The starting design is a 114-residue nanobody (VHH) that sits against helices of its target, a transglutaminase-like superfamily protein, and reaches them with all three CDRs. Every structure here is a prediction, and every statement about binding is inferred from those structures, with nothing measured.

Target sequence: MAPEISERIKLFKMVRDIPYYIAVNEGEQGYECVTKPEMLSKLLRATGLKTRDIVCYFKWEDLSLPKKLLKISHDNPETHGYIEVFIPETNKWVKVDPNWDSRIDHPKIPIAEWDGLTDTKLAVIPIKTLSPEESTAFNSQDVGDEREKYMERNLQFFKALNKWLRSIRKPI

Starting nanobody: DVQLQESGGGLVQAGGSLRLSCAASGSSVFSIVSGWWRQAPGKEREFVARIFIDGDTVLADSVKGRFTISIDSAENTLALQMNRLKPEDTAVYYCFAAPFGRYWGQGTQVTVSS

The two are predicted to dock like this:
């Protein structure tokens, strides 16, 4: 039996509203474009919905981030993950992206809302989107030393991004 | 990862009651969604009940008014109180927790005799 629409929206909001944060210290837990879709996928599957991973590529410069932030060295393009959810009522796969938390108070950051039935906004502007099969393969890779190198290349940018997001959030 | 263990199953006559428990081995059973599935011989797994971390619950239509799901924070356990049991409730019952618990438990057999 498919979960009620209100239950889908509730789970989406619970994940979406974990503050977006890229882990920058050893052993730290992040809540970003890898972790958040993974959490939401597990939750929706536990209620009986089908989900699948989607990976896309985007450019940080296409987002409305401060220019001072964008001058800090970072990978470009970068990858972004979200999920698709199979909606029994419409027999369609829809895009669901729980990335930016609703405490972020910025007119150009696309805070997603979900009606439990149709696509959400995406957190990024995709320049290339992988198929579900390609996305699963991408997410299954053993990256070994590449993760440490990736973090080294992007560390100062992620620190600055986290700091900027914190400075523009509404108080609880 | 958290391993889950079900207990409390058994043989009961129709109209009777049982209380199932699900304990986490490891740190905690607390999760965003926790609950129970069941599987009767020759049938697909069937949703029974789930509970959200905020206390909201959802029960399958076939068990509404008879079953109650709860979390006992002091004992770190998930419980299913089953009242007015029917032969149709005969199944292996499995607990689950998401997103942090990845394992379905081993299950506990509930057999309701007429």
């Amino acid at each position: 039996m498919a979960p009620e629409i209100s239950e889908r929206i509730k789970l989406f909001k619970m994940v979406r509203d974990i503050p977006y944060y890229i882990a920058v210290n050893e052993g730290e837990q992040g809540y970003e474009c890898v972790t958040k879709p993974e959490m939401l996928s597990k939750l929706l599957r536990a209620t009986g919905l089908k989900t699948r991973d989607i990976v896309c590529y985007f450019k940080w410069e296409d987002l409305s981030l401060p220019k001072k932030l964008l001058k800090i060295s970072h990978d470009n393009p970068e990858t972004h993950g979200y999920i698709e959810v199979f909606i029994p009522e419409t027999n369609k796969w829809v895009k669901v992206d729980p990335n930016w938390d609703s405490r972020i108070d910025h007119p150009k950051i696309p805070i997603a809302e979900w009606d439990g039935l149709t696509d959400t906004k995406l957190a990024v502007i995709p320049i290339k989107t992988l198929s579900p099969e390609e996305s699963t393969a991408f997410n299954s890779q053993d990256v070994g030393d590449e993760r440490e190198k990736y973090m080294e290349r992007n560390l100062q940018f992620f620190k600055a991004l986290n700091k900027w997001l914190r400075s523009i959030r509404k108080p609880i | 990862d958290v391993q889950l263990q079900e207990s409390g199953g058994g043989l009961v006559q129709a109209g009777g009651s049982l209380r199932l428990s699900c304990a986490a081995s490891g740190s905690s059973v607390f999760s965003i969604v926790s609950g129970w599935w069941r599987q009767a011989p020759g049938k697909e797994r069937e949703f029974v009940a789930r509970i959200f971390i905020d206390g909201d619950t959802v029960l399958a239509d076939s068990v509404k008014g008879r079953f109650t799901i709860s979390i006992d924070s002091a004992e770190n356990t998930l419980a299913l109180q089953m009242n007015r049991l029917k032969p149709e409730d005969t199944a292996v019952y499995y607990c689950f927790a998401a997103p942090f618990g990845r394992y379905w438990g081993q299950g506990t057999q509930v057999t309701v005799s007429s």

Numbering is sequential along each chain and follows no antibody scheme. In CDR2, the nanobody's R50 forms a salt bridge with the target's E7, D54 and D56 pair with the target's K10, and F52 lies across the target's E7, K10 and L11. I32 and V33 in CDR1 rest on the target's L43. In CDR3, F96 covers the target's A46, and P99 meets its M39, K42 and L43. Each variant is made from the running best, initially this design, and compared with it.

The first variant changes V to Y at position 33, beside the target's L43, and D to S at position 56, which pairs with the target's K10. Predicted affinity falls sharply, and the nanobody cannot be placed reliably. Tyrosine may be too bulky here and serine gives up a charge, but their effects cannot be separated.

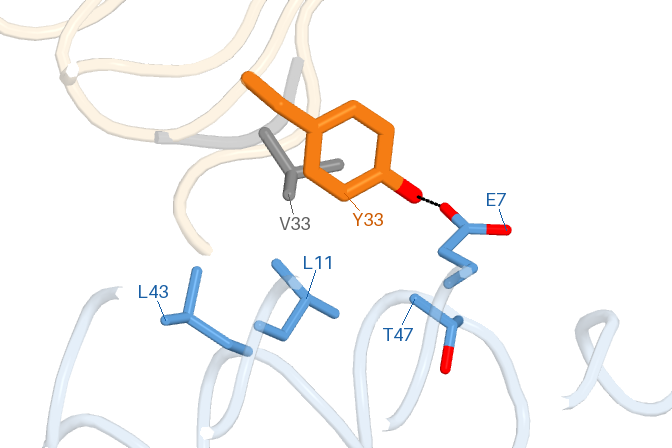
V to Y at position 33 near the target's E7, L11, L43 and T47, with the old side chain gray, the new one orange and target residues blue. Only one of the repeated predictions is pictured each time, with dashes for its possible hydrogen bonds; only those that persist from model to model count as bonds in the text.

Next come I to R at position 32 and D to S at position 54, where the old residues touch the target's L43 and K10 respectively. The predicted effect is strongly negative. No dependable pose emerges, plausibly because a charge enters a hydrophobic contact while a salt bridge disappears.

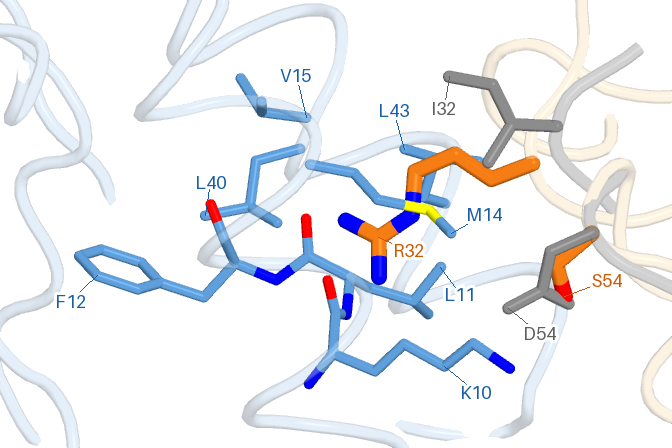
I to R at position 32 and D to S at position 54, overlaid on the earlier pose with the target's K10, M14 and L43.

F to L at position 52 replaces the ring over the target's E7, K10 and L11, and A to G at position 98 removes a methyl group that grazes the target's K42, L43 and A46. This is a large predicted loss, and the binding mode becomes uncertain. Leucine offers less surface, and glycine may loosen CDR3.

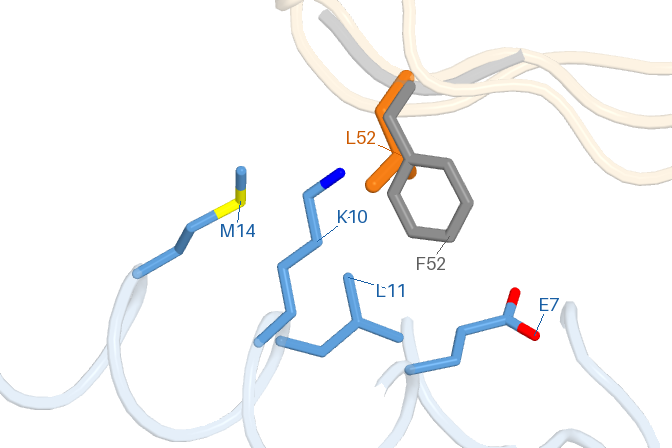
F to L at position 52, overlaid on the earlier pose with the target's E7, K10, L11 and M14.

Another variant combines V to P at position 33, F to V at position 52 and F to Y at position 96. The old residues contact the target's L43, the patch around L11, and A46, in that order. Predicted affinity is far lower, with no settled pose. Proline could distort CDR1, valine covers much less than a ring, and tyrosine brings a hydroxyl to a nonpolar contact.

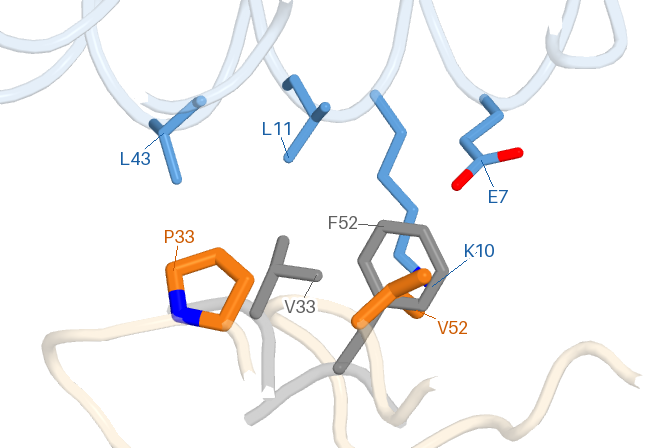
F to V at position 52 and V to P at position 33, overlaid on the earlier pose with the target's E7, K10, L11 and L43.

R to I at position 50 replaces the arginine touching the target's E7 and T47. It comes with D to T at position 56, opposite the target's K10, and R to G at position 102, which brushes the target's K42. The set is predicted to weaken binding greatly. Placement is unreliable, perhaps because charge pairing is lost at both E7 and K10.

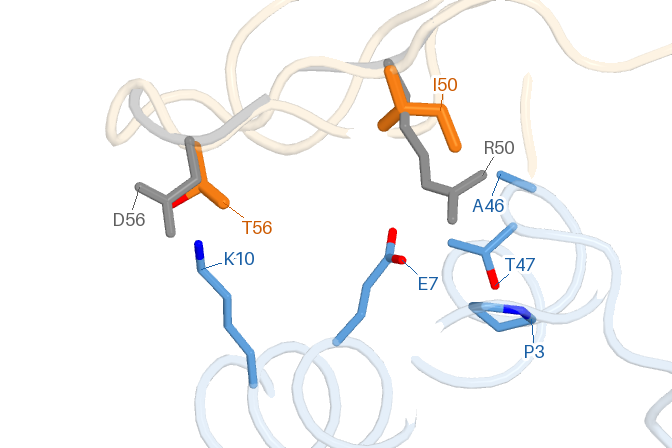
R to I at position 50 and D to T at position 56, overlaid on the earlier pose with the target's E7, K10 and T47.

D to S at position 56, the partner of the target's K10, is now tried with P to V at position 99 and R to K at position 102. P99 sits against the target's M39, K42 and L43, and R102 just reaches K42. Predicted affinity falls steeply, and no trustworthy complex forms. The missing charge or a branched side chain at 99 could be responsible.

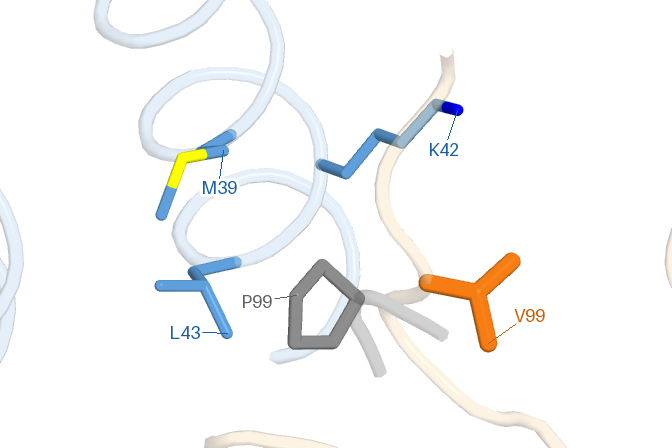
P to V at position 99, with the target's M39, K42 and L43.

The next replacements are V to L at position 33, F to L at position 100 and R to E at position 102. V33 rests on the target's L43, while F100 and R102 only skim its M39 and K42 respectively. Predicted affinity rises sharply, and this becomes the running best. L33 lightly touches the target's L43, A46 and T47, L100 grazes its K42, and E102 has no lasting contact. The nanobody's I32 now also reaches the target's M14. CDR1 may seat better, and the charge reversal may ease repulsion from K42, but no replacement is tested alone.

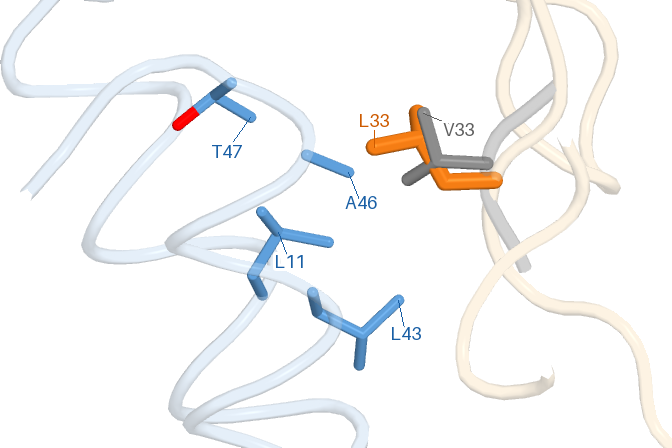
V to L at position 33, with the target's L11, L43, A46 and T47.

On this new background, F to Y at position 52 alters the ring over the target's E7, K10 and L11, and V to T at position 58 alters a faint contact with E7. The result is a large predicted loss. Both new residues hydrogen-bond to E7 and Y52 keeps the ring's contacts, but the nanobody's I32 loses the target's M14. The added hydrogen bonds may not repay the cost of stripping water from the hydroxyls.

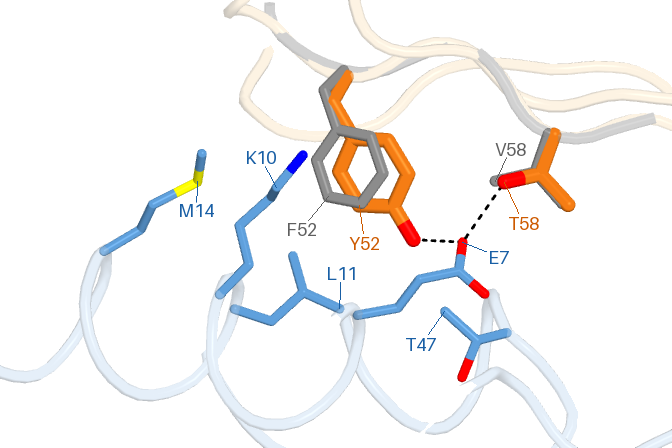
F to Y at position 52 and V to T at position 58, with the target's E7, K10, L11 and M14.

I to T at position 32 changes the residue spanning the target's M14 and L43, and F to I at position 96 changes the one over its A46. Predicted affinity is much lower. T32 keeps only L43, while I96 still meets A46 and the framework residue W37 gains the target's T47 and G48. A smaller, more polar residue at 32 probably covers the hydrophobic surface less well, though the lost ring may matter too.

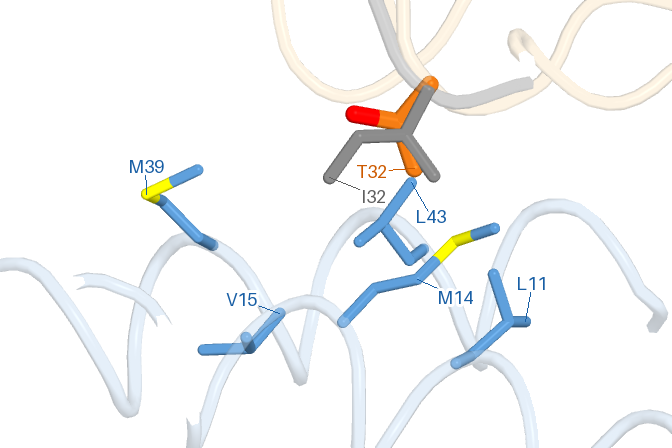
I to T at position 32, with the target's L11, M14 and L43.

Within CDR2, a variant joins F to L at position 52, D to S at position 56 and V to I at position 58. These residues respectively cover the target's E7, K10 and L11, pair with K10, and graze E7. The predicted effect is negative. L52 retains the same neighbours, S56 hydrogen-bonds to K10, and I58 reaches the target's P3, E4 and E7. The nanobody's L33, R50 and I53 add contacts with the target's A46, E7 and M14 respectively. These additions apparently do not make up for the ring and the salt bridge.

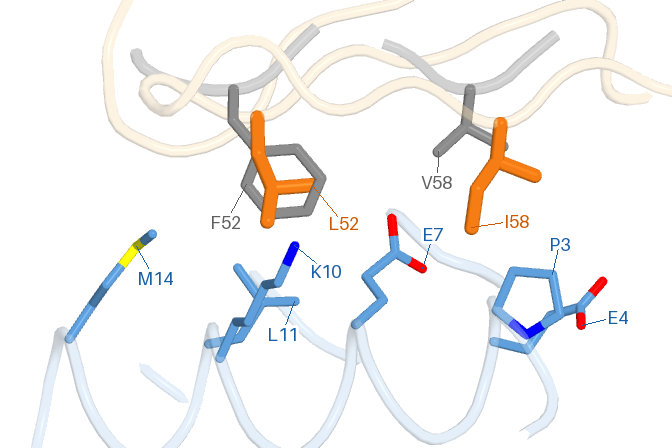
F to L at position 52 and V to I at position 58, with the target's P3, E4, E7, K10 and L11.

F to L at position 30, a CDR1 site with no regular target contact, accompanies D to N at position 54 and F to S at position 96, which touch the target's K10 and A46 respectively. Predicted affinity falls a long way, leaving the pose unresolved. Asparagine keeps aspartate's shape without its charge, and serine would leave A46 largely uncovered.

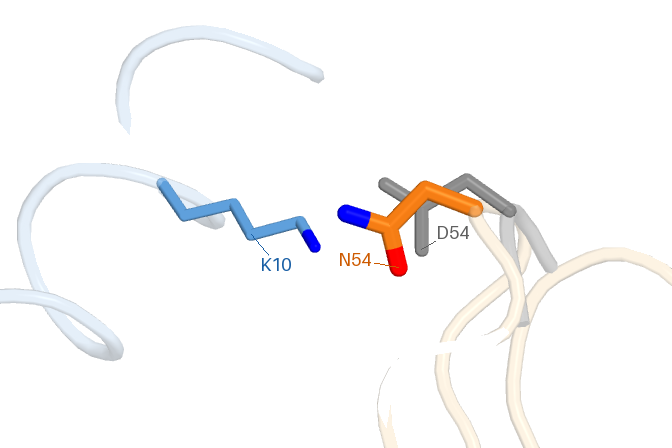
D to N at position 54, overlaid on the earlier pose with the target's K10.

Next are R to K at position 50, F to D at position 52 and L to G at position 100. R50 touches the target's E7 and T47, F52 covers the patch around its L11, and L100 brushes its K42. Together they are predicted to weaken binding severely, and the nanobody adopts a different pose. K50 hydrogen-bonds to the target's Q29, G100 makes a backbone hydrogen bond with its V15, and D52 has no stable partner. An acid beside E7 and L11 probably suits the original site poorly.

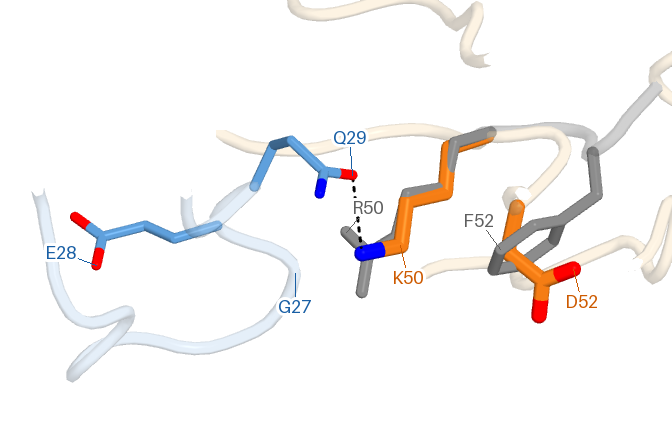
R to K at position 50 and F to D at position 52, with the earlier nanobody overlaid on the variant's pose near the target's G27, E28 and Q29.

In CDR3, P to L at position 99 replaces the contact with the target's M39, K42 and L43, and L to M at position 100 replaces a light touch on K42. The predicted effect is heavily negative. M100 reaches the target's Q29, T35 and M39, but L99 only skims M39. The nanobody's I32 and A98 lose the target's M14 and L43 respectively, suggesting that the longer side chains shift the loops off the hydrophobic surface.

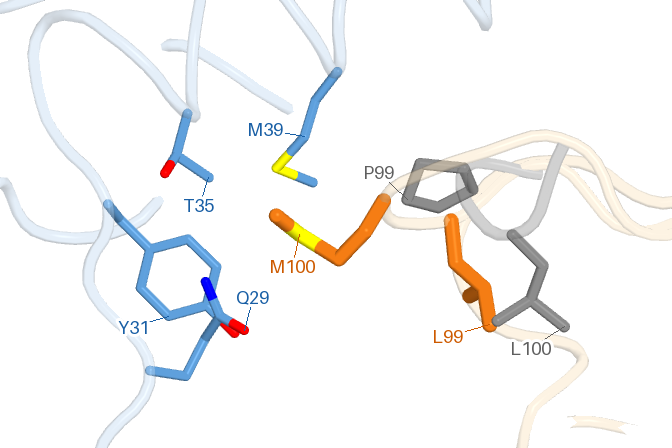
L to M at position 100 and P to L at position 99, with the earlier nanobody overlaid on the variant's pose near the target's Q29, Y31, T35 and M39.

L to K at position 33, lightly touching the target's L43, A46 and T47, is combined with F to L at position 52, over its E7, K10 and L11, and L to F at position 100, near its K42. Predicted affinity is far lower, and no clear pose remains. Leucine at 52 has kept a pose before, so a lysine in nonpolar surroundings or the restored ring at 100 may contribute.

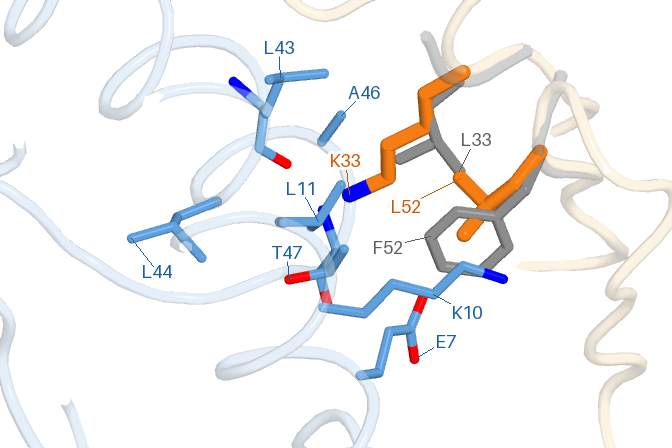
F to L at position 52 and L to K at position 33, overlaid on the earlier pose with the target's E7, L11, L43 and T47.

Another variant carries F to Y at position 30, A to L at position 98 and P to K at position 99. F30 has no consistent partner, A98 rests on the target's L43, and P99 meets its M39, K42 and L43. This is a major predicted loss, with uncertain placement. The larger CDR3 side chains may crowd the helix, and lysine could repel K42.

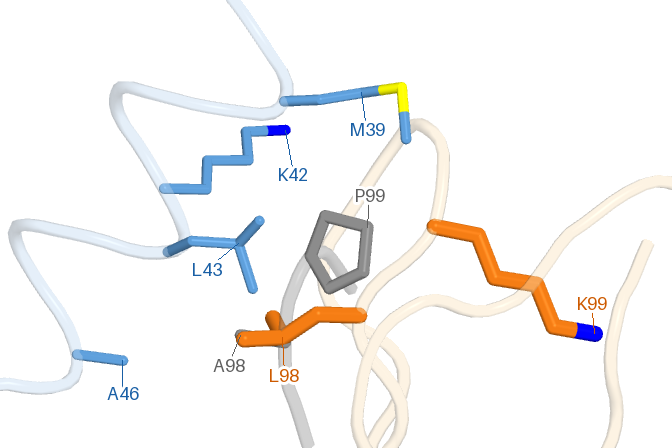
A to L at position 98 and P to K at position 99, with the target's M39, K42, L43 and A46.

F to L at position 30, outside the steady contacts, is paired with R to Y at position 50, which touches the target's E7 and T47. Predicted affinity falls sharply, and the complex has no reliable arrangement. Losing the salt bridge to E7 is the likelier cause, although F30 might support the shape of CDR1.

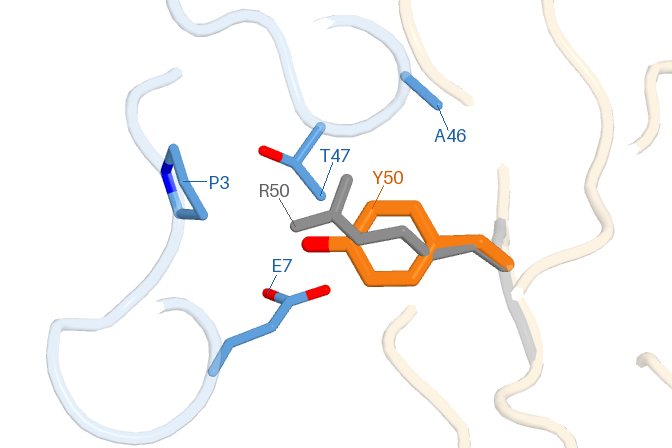
R to Y at position 50, overlaid on the earlier pose with the target's P3, E7, A46 and T47.

F to I at position 52, over the target's E7, K10 and L11, comes with A to P at position 98, against its L43. The pair is predicted to weaken binding substantially. No convincing pose is found. Isoleucine lacks the ring's flat face, and proline may bend CDR3 unfavourably.

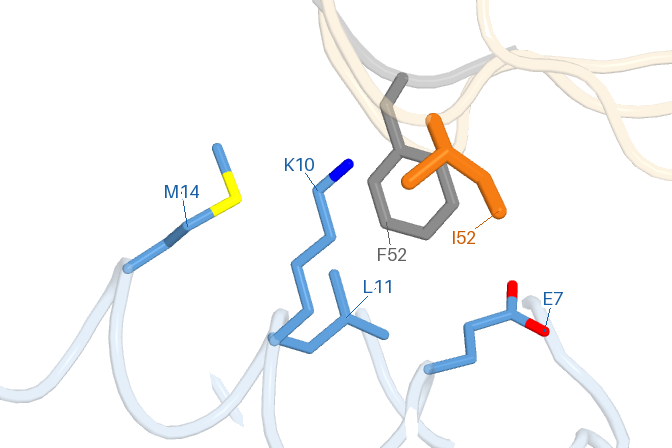
F to I at position 52, overlaid on the earlier pose with the target's E7, K10, L11 and M14.

V to I at position 58 changes the faint contact with the target's E7, and P to G at position 99 changes the residue against its M39, K42 and L43. This is a large predicted gain, and the variant becomes the running best. I58 sits firmly against E7, while G99 only grazes proline's former partners. The nanobody's W37 hydrogen-bonds to the backbone of the target's A46 and lies against its T47 and G48. Glycine may let the nanobody settle closer, although neither replacement is isolated.

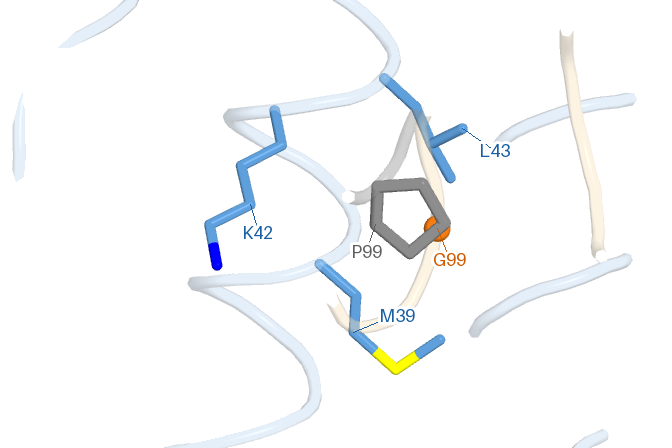
P to G at position 99, with the target's M39, K42 and L43.

That variant is the best overall, with a confidently modelled interface and far higher predicted affinity than the start. It carries V to L at position 33, V to I at position 58, P to G at position 99, F to L at position 100 and R to E at position 102.

Final nanobody: DVQLQESGGGLVQAGGSLRLSCAASGSSVFSILSGWWRQAPGKEREFVARIFIDGDTILADSVKGRFTISIDSAENTLALQMNRLKPEDTAVYYCFAAGLGEYWGQGTQVTVSS

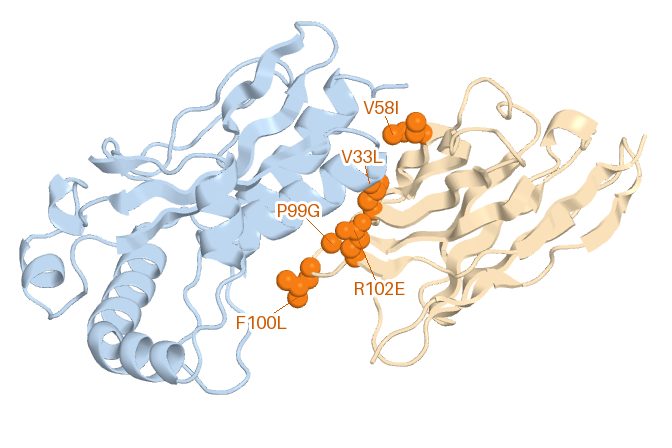
The whole final complex, with the target pale blue, the nanobody pale orange and the side chains that differ from the start as orange spheres.

The predictions favor a binder that matches the target's E7 and K10 with opposite charges and covers the hydrophobic surface beside them. In CDR2, that means R50 for E7, D54 and D56 for K10, and phenylalanine at 52 across E7, K10, L11 and M14, with I58 also against E7. In CDR1, they favor aliphatic side chains, with I32 spanning the target's M14 and L43 and L33 now resting on its L11. F96 and W37 hold the region around the target's A46 and T47. Small residues suit 98 and 99 near the target's L43, leaving L100 to meet its Q29, M39 and K42, with E102 also against K42.

The predictions argue against neutralizing the CDR2 charges, replacing F52, putting polar or charged residues at 32 or 33, and adding bulk at 98 or 99. Extra contacts alone do not ensure a predicted gain. Because every variant combines replacements, these preferences remain inferences about each position.